The target was a Knr4/Smi1-like domain-containing protein from Bacillales.

Target sequence: MSVNLLEDIRKKEAKYGDEPNSSATEKEINKFEAAVVGKFPINEIPTGYKEFLQSVNGLDFNGLVIYGIDNDLLEEENDEEVYGFIETNEQWHENDEQKKYLFFGDSDTAWYCLDVIENEYLELDKPSGTPMNKFDDFNTMLADALKVSLDD

Starting minibinder: MTREERRRIYKRLREQFQEEVQELAKEMSDEEIKALLKELMRRFPYLSSVFMAPFYKELKRRRRARRQ

Here is the predicted structure of the unmutated complex.
Amino acid sequence: MSVNLLEDIRKKEAKYGDEPNSSATEKEINKFEAAVVGKFPINEIPTGYKEFLQSVNGLDFNGLVIYGIDNDLLEEENDEEVYGFIETNEQWHENDEQKKYLFFGDSDTAWYCLDVIENEYLELDKPSGTPMNKFDDFNTMLADALKVSLDD
Amino acid sequence: MTREERRRIYKRLREQFQEEVQELAKEMSDEEIKALLKELMRRFPYLSSVFMAPFYKELKRRRRARRQ
């Protein structure tokens, strides 16, 4: 599902001379997960997000940003300029009301996140924070975000 | 303003901003760009993606050029 949408994005990126980020290694993902669990109230990162990172370490396409593994957690040779998941969530969490969420990405009008209290995947309106959509899992949320970015 | 109208306006701003400042980013050092990105995220958290994109794009271009 999301793999096909990521392929469509790569085709459009190629047309504009843009290259996708590298895939993250299992070692990098494991180190990242340990760091995330140590900083945030979650026991593991979602399986769908691990699959995304194994496909591409973060995305910035047509206004949609999906966060990747923070640069300081990557192997030096794989170092990428990405919107880091941990750093970005620390910035969002400067607003205490947002600490109940773990954000996976954002666009001009939306935050895509997990409500860690209710265990729900959500699209929140930017800037109001109003829930606009609810998703069954990470993959369904990601697919919706990718589809919106492709349809723009 | 509706959400749809905001999306259209922000897309236009993002495209035009990137076009206007792409050459400026090329004149900045990596350190200057990184400092600016940190400041933009702190000062404009809700609109940071509009302003940050061209600067991230230049850092990414530089990094890929160094790897080749």

The structures and binding effects described here were all computed, not measured.

Lys11Met and Arg64Asn in the binder were predicted to weaken binding sharply, and the starting design stayed the incumbent. Lys11 had only grazed the target, whereas Arg64 had formed a salt bridge with the target's Glu19. Losing that charge pair may have mattered, but the variant could not be placed reliably, and neither change was tested alone.

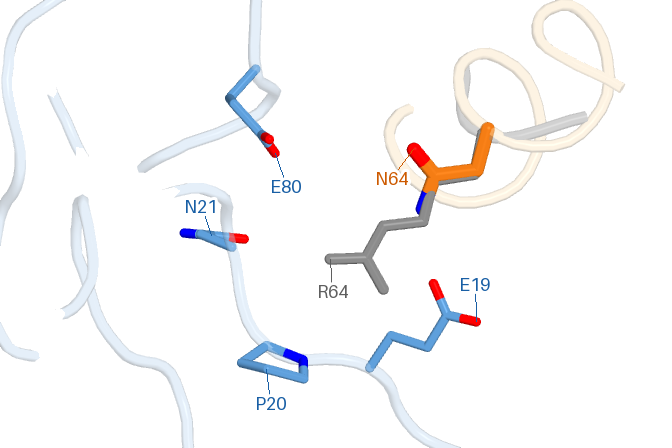
Arg64Asn laid onto the earlier pose near the target's Glu19 and Asn21, with the old side chain gray, the new one orange and target residues blue. Dashes in these pictures mark polar contacts in a single prediction; the description keeps to bonds found in a majority of the models.

Predicted engagement of the target by the Met52Arg variant intensified, making it the incumbent. Both side chains, on the binder's third helix, lay against the target's Tyr83, so the contacts alone did not explain the gain. Arginine may have suited this acidic target by adding positive charge while keeping a long chain for packing.

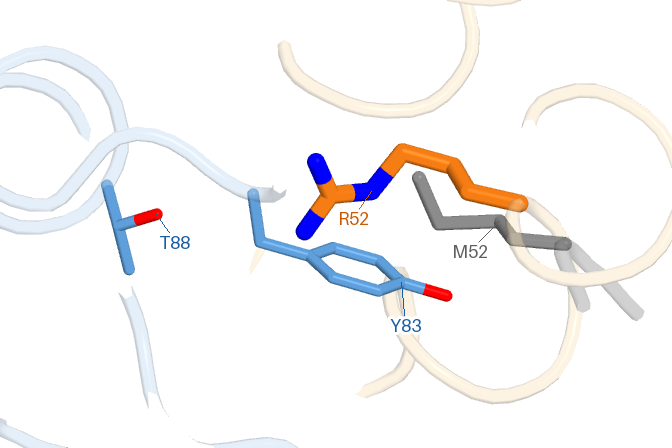
Met52Arg with the target's Tyr83 and Thr88.

Should the binder carry Tyr10His, Lys11His, Glu15Leu and Ser49Arg, its affinity was expected to fall steeply. No dependable pose emerged. In the incumbent, Tyr10 rested on the target's Asp108 and Thr109, Lys11 touched its Asp152, and Glu15 had no regular partner. Ser49 sat against the target's Val65 and Tyr83 and hydrogen-bonded to its Asp106, a snug site that arginine may have overfilled.

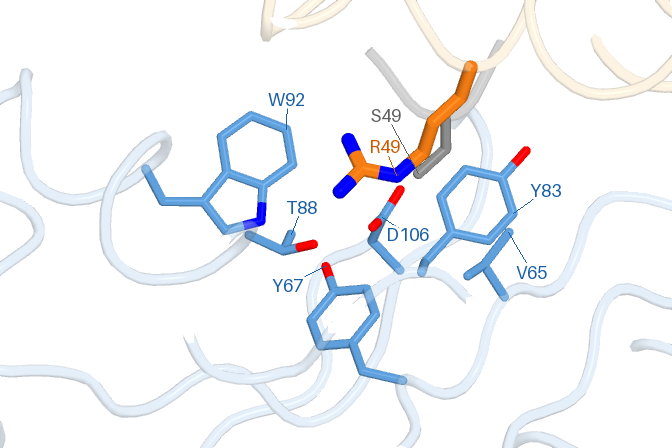
Ser49Arg with the target's Val65, Tyr83 and Asp106.

Arg52Met and Ala53Lys were predicted to weaken binding greatly. Lys53 made salt bridges with the target's Asp60 and Glu81, but Met52 did not hold on to its Tyr83, and the binder's Met41, Ser49 and Leu59 each lost a packing contact. The new charge pairs apparently could not offset a looser fit, and Arg52 stayed.

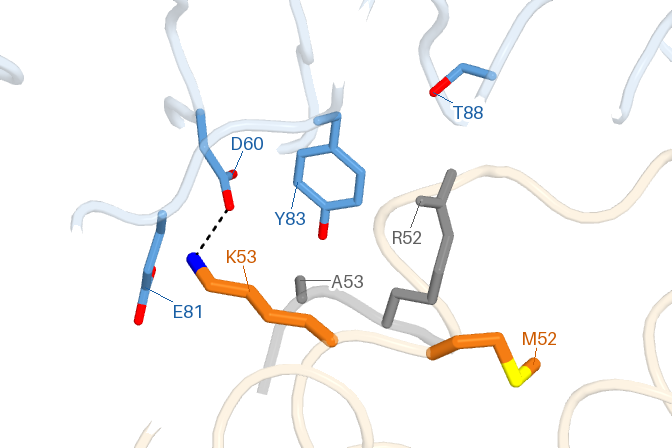
Ala53Lys and Arg52Met with the target's Asp60, Glu81 and Tyr83.

Modelled engagement by the variant with Arg7His, Tyr10Asp, Arg64Gln and Arg67Asn waned drastically, leaving no trustworthy pose. Arg7 had leaned on the target's Thr109 and Val148, Arg64 had paired with its Glu19, and Arg67 had barely reached its Asp79. Removing three positive charges and putting an aspartate beside the target's Asp108 probably made a poor match for this acidic surface.

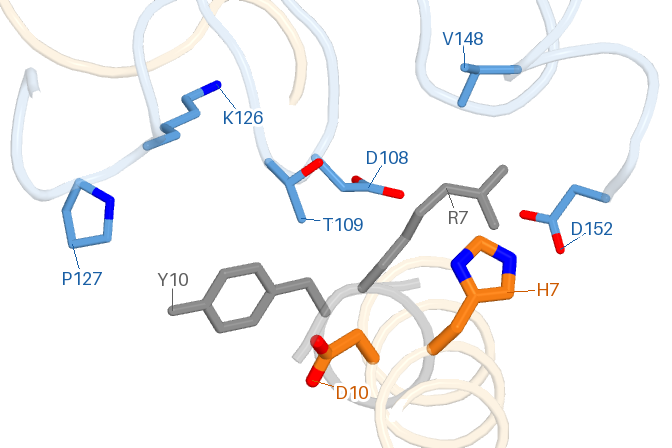
Arg7His and Tyr10Asp laid onto the earlier pose, with the target's Asp108, Thr109 and Val148.

With Pro45Val and Leu47Phe, the binder's affinity was expected to rise, and this design became the incumbent. Both changes lay in the loop between the second and third helices. Pro45 had only brushed the target's Gln91, while valine settled against both Gln91 and Trp92. Leu47 had lacked a steady partner, while phenylalanine reached the target's Lys126 and Pro127. Between them, the binder's Tyr46 gained a backbone hydrogen bond to the target's Trp111. The two hydrophobic side chains may together have seated the loop more fully.

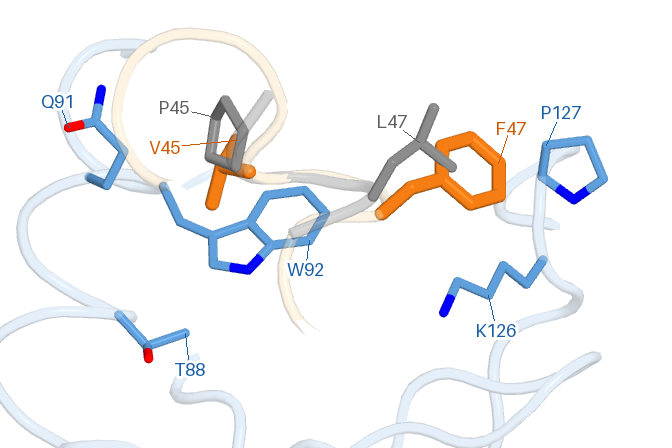
Pro45Val and Leu47Phe with the target's Gln91, Trp92, Lys126 and Pro127.

Tyr10Leu, Val21Ala, Val45Pro and Arg52Met were predicted to cut binding severely. Leu10 kept the target's Asp108 but lost its Pro127, and the binder's position 21 stayed out of contact. Pro45 and Met52 barely met their partners, and the salt bridge that Arg52 made in this incumbent with the target's Glu87 disappeared. Undoing two previously adopted changes plausibly accounted for part of the loss.

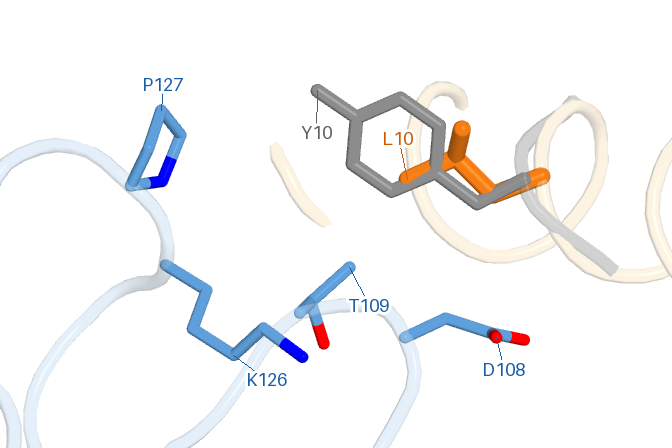
Tyr10Leu with the target's Asp108 and Pro127.

Computed engagement by the Tyr10Phe and Tyr46Glu variant dropped steeply, and its position on the target was uncertain. The first change removed only a hydroxyl from the ring that touched the target's Asp108 and Pro127. The second replaced a ring nestled against the target's Trp92 and Trp111 with a negative charge, which seemed the likelier source of trouble.

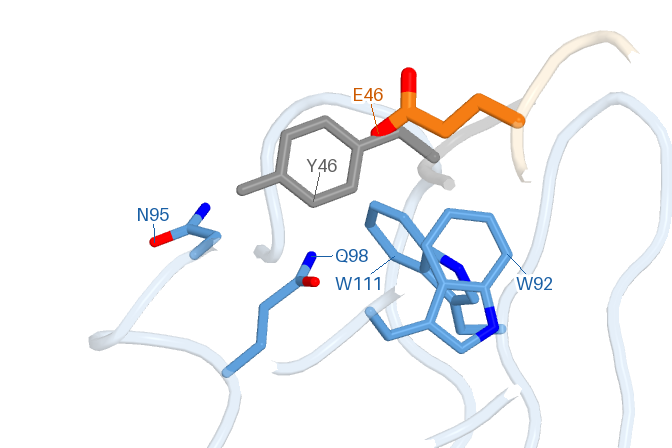
Tyr46Glu with the target's Trp92 and Trp111.

Should the binder carry Tyr10Ala alone, its affinity was expected to fall. Alanine still touched the target's Asp108 but could not reach its Pro127. The binder's loop also loosened, with Tyr46 losing the target's Trp111 and Phe47 its Lys126. This suggested that Tyr10, on the first helix, helped support the loop's contacts as well as making its own.

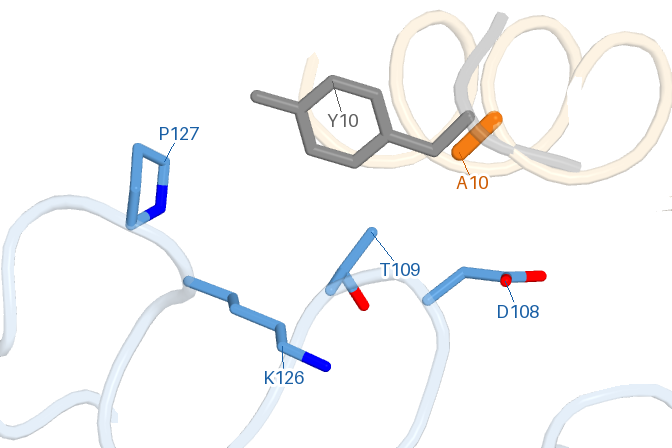
Tyr10Ala with the target's Asp108, Lys126 and Pro127.

Met41Ala, Tyr46Phe, Arg63Gly and Arg64Ile were predicted to weaken binding substantially, and the pose shifted. Met41, on the second helix, had covered the target's Glu87, Thr88 and Gln91, while alanine barely reached Glu87. Phe46 kept the target's Trp111 but lost its Trp92, and Gly63 and Ile64 gave up the arginines' contacts with its Glu80 and Glu19. With so many losses, no single change could be blamed.

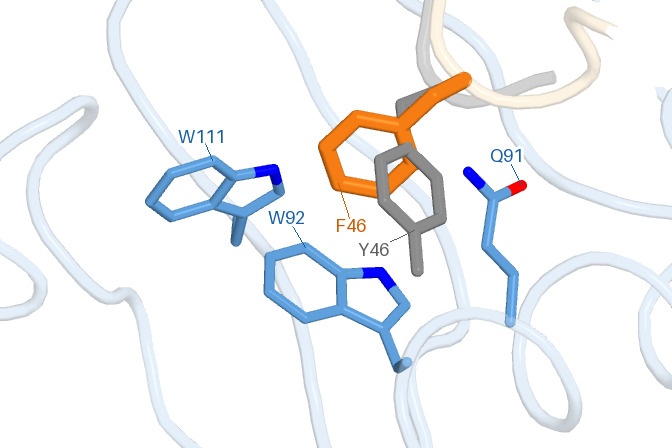
Tyr46Phe with the target's Trp92 and Trp111, the old binder laid onto the new pose.

Predicted engagement by the Arg14Ala and Lys60Tyr variant fell away sharply, with no reliable placement. Arg14 had formed a salt bridge with the target's Asp108 and a hydrogen bond to the backbone of its Asn62. Lys60 had hydrogen-bonded to the target's Asn21 and lain along its Glu81. Each change removed a positive charge next to an acidic residue, a likely cost.

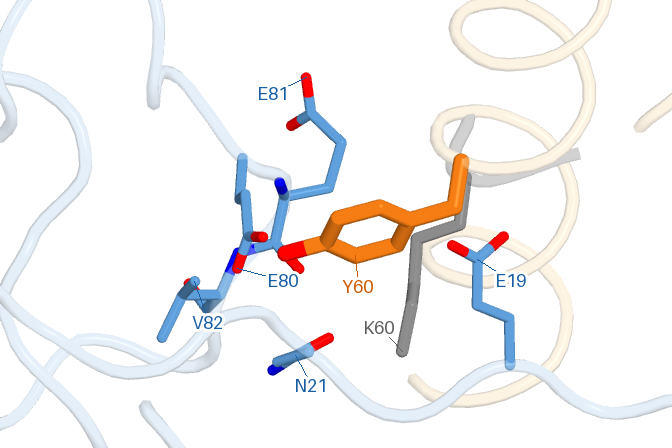
Lys60Tyr laid onto the earlier pose, with the target's Asn21 and Glu81.

With Arg3Gly, Arg14Asn, Met41Asn and Arg52Lys, affinity was expected to plunge, and again no pose was convincing. Arg3 had made salt bridges with the target's Glu123 and Asp125, Arg14 with its Asp108, and Arg52 with its Glu87. Only the lysine preserved a charge, while Asn41 shortened a side chain that had supplied packing. The separate effects could not be untangled.

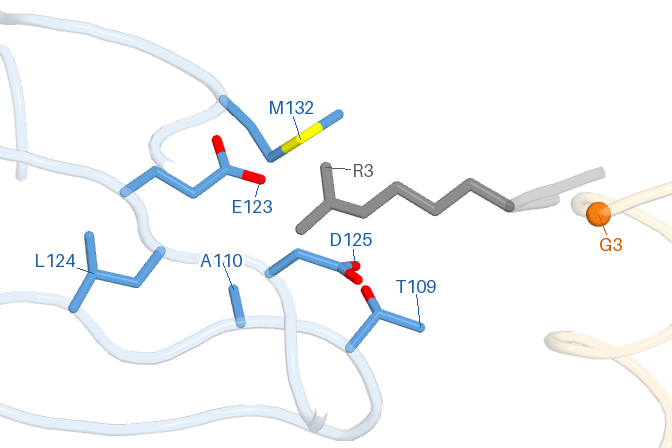
Arg3Gly laid onto the earlier pose, with the target's Glu123, Asp125 and Met132.

Tyr46Leu on its own was predicted to weaken binding greatly. Leucine still touched the target's Trp92 and Trp111, but the backbone hydrogen bond to Trp111 was gone, as was the contact between the binder's Arg42 and the target's Gln91. Hydrophobicity alone seemed insufficient here, and tyrosine's flat ring and hydroxyl may have fitted the tryptophan site better.

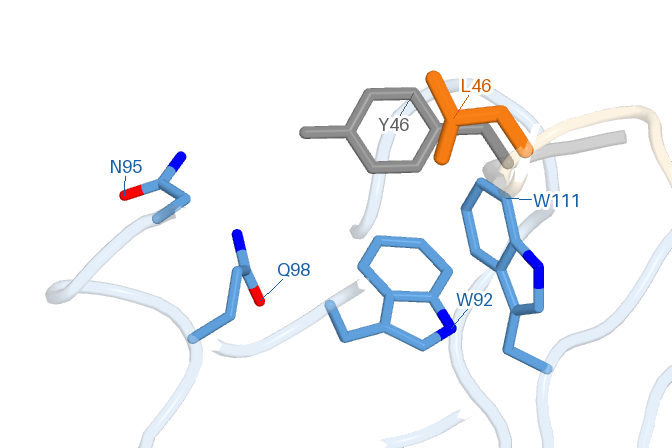
Tyr46Leu with the target's Trp92 and Trp111.

Modelled engagement by the variant with Met41Leu, Val50Ser, Ala53Arg and Arg63Lys strengthened, and it became the incumbent. Leu41 kept the packing on the target's Glu87 and Gln91. Val50 had made no steady contact, but serine hydrogen-bonded to the target's Asp60. Arg53 reached much further than alanine, forming salt bridges with the target's Asp18 and Asp60. Where Arg63 had simply rested on the target's Glu80, lysine bonded to that residue's backbone and paired with its neighbour Glu81. Better matching of these acidic patches probably helped, though the credit belonged to the set.

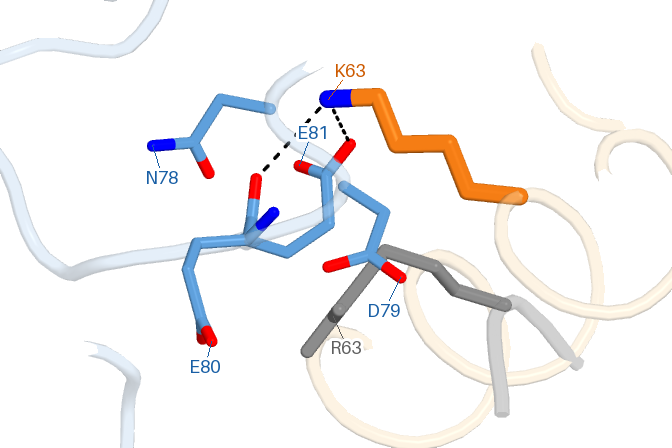
Arg63Lys with the target's Asp79, Glu80 and Glu81.

Should the binder carry Arg3Gln, its affinity was expected to hold roughly steady, so the incumbent stayed. Glutamine gave up the salt bridges with the target's Glu123 and Asp125 and the hydrogen bond to the backbone of its Thr109. The contacts did not explain why this cost so little, although exposed charge pairs near a helix end often contribute less than their appearance suggests.

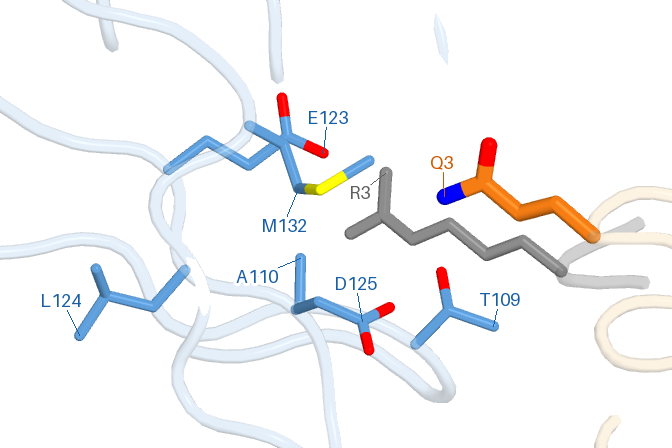
Arg3Gln with the target's Thr109, Glu123 and Asp125.

Arg14Lys and Leu41Arg were predicted to weaken binding severely, leaving the pose unresolved. Arg14 had lain against the target's Gly63 and paired with its Asp108, and Leu41 had rested on its Glu87 and Gln91. Lysine may have lacked the necessary reach, or arginine may have fitted the packing site poorly. Either way, extra positive charge did not guarantee a gain.

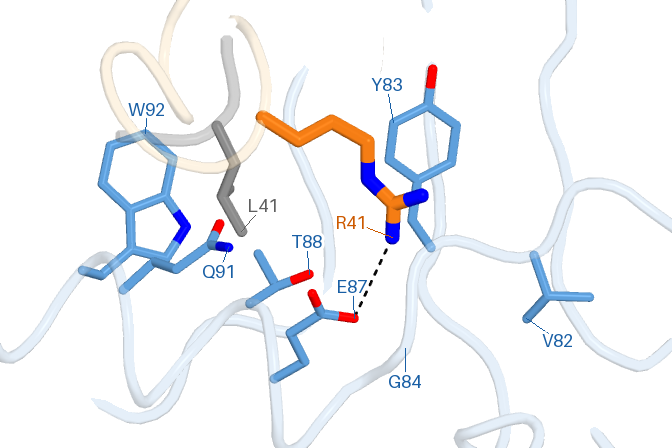
Leu41Arg with the target's Glu87, Thr88 and Gln91.

Computed engagement by the Arg53Lys variant persisted essentially unchanged, and Arg53 was retained. Lysine kept the salt bridge with the target's Asp18 and the backbone hydrogen bond to its Tyr83, and traded the salt bridge with its Asp60 for a bond to that residue's backbone. Either long, positive side chain seemed to serve here, so the earlier loss with Arg52Met and Ala53Lys probably depended on the surrounding residues.

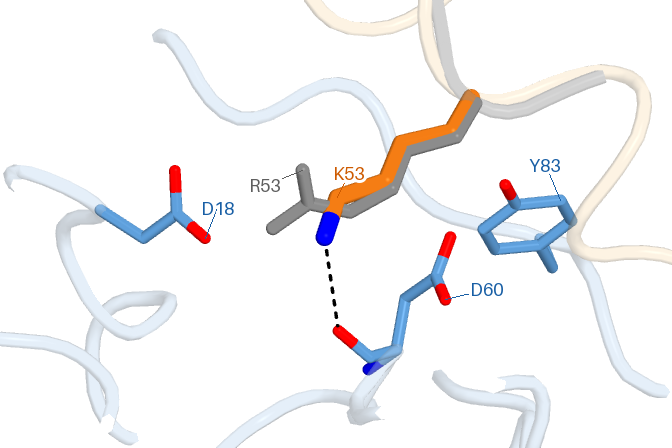
Arg53Lys with the target's Asp18, Asp60 and Tyr83.

With Lys38Arg and Ser50Tyr, affinity was expected to stay about level, and the incumbent stood. Lys38 had barely met the target's Glu87, and arginine found no steady partner. Tyr50 lost serine's contacts with the target's Asp60 and Gly63. New contacts elsewhere, including a salt bridge from the binder's Lys34 to the target's Glu81, may have compensated.

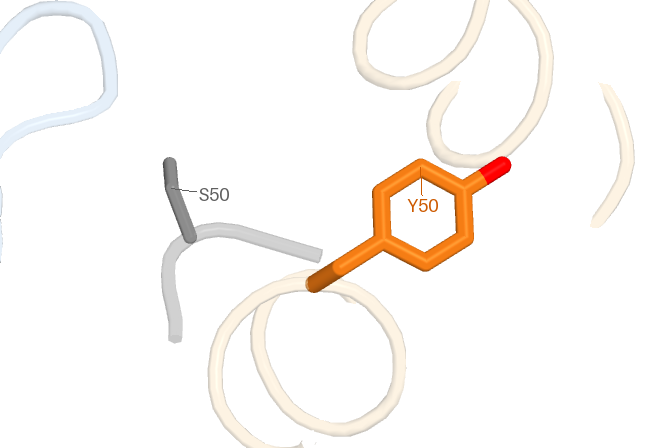
Ser50Tyr, with the old binder laid onto the new pose and no target residue close enough to be drawn.

The best design overall carried Met41Leu, Pro45Val, Leu47Phe, Val50Ser, Met52Arg, Ala53Arg and Arg63Lys. It was predicted to bind far better than the starting design, with a confidently modelled interface.

Final minibinder: MTREERRRIYKRLREQFQEEVQELAKEMSDEEIKALLKELLRRFVYFSSSFRRPFYKELKRRKRARRQ

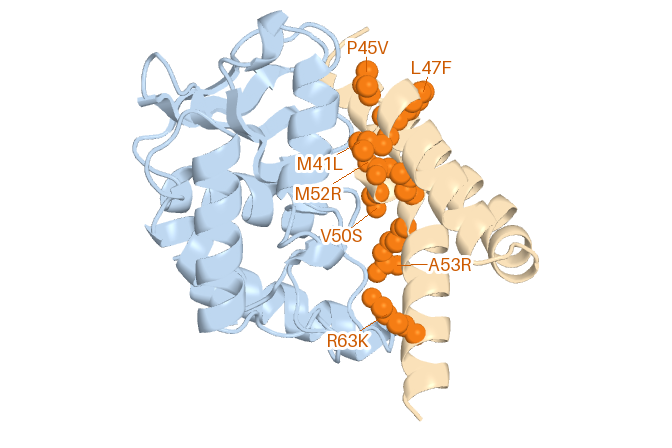
The whole final complex, with the target pale blue, the binder pale orange and side chains that differ from the start shown as orange spheres.

The predictions favored a hydrophobic loop flanked by positively charged helices. Single changes gave the clearest support to three binder residues: Tyr46 against the target's Trp111, Tyr10 beside its Asp108, and Arg52 on its Tyr83. Val45 and Phe47 were favored as a pair. Grouped changes more tentatively supported leucine or methionine at binder position 41, a small serine at 49, Arg14 facing the target's Asp108, and long, basic side chains at 53, 60, 63 and 64 along its acidic patches. Binder positions 3, 38 and 50 appeared more forgiving. The predictions argued against replacing either of those two tyrosines with a smaller side chain, placing negative charge at their sites, or stripping several positive charges at once.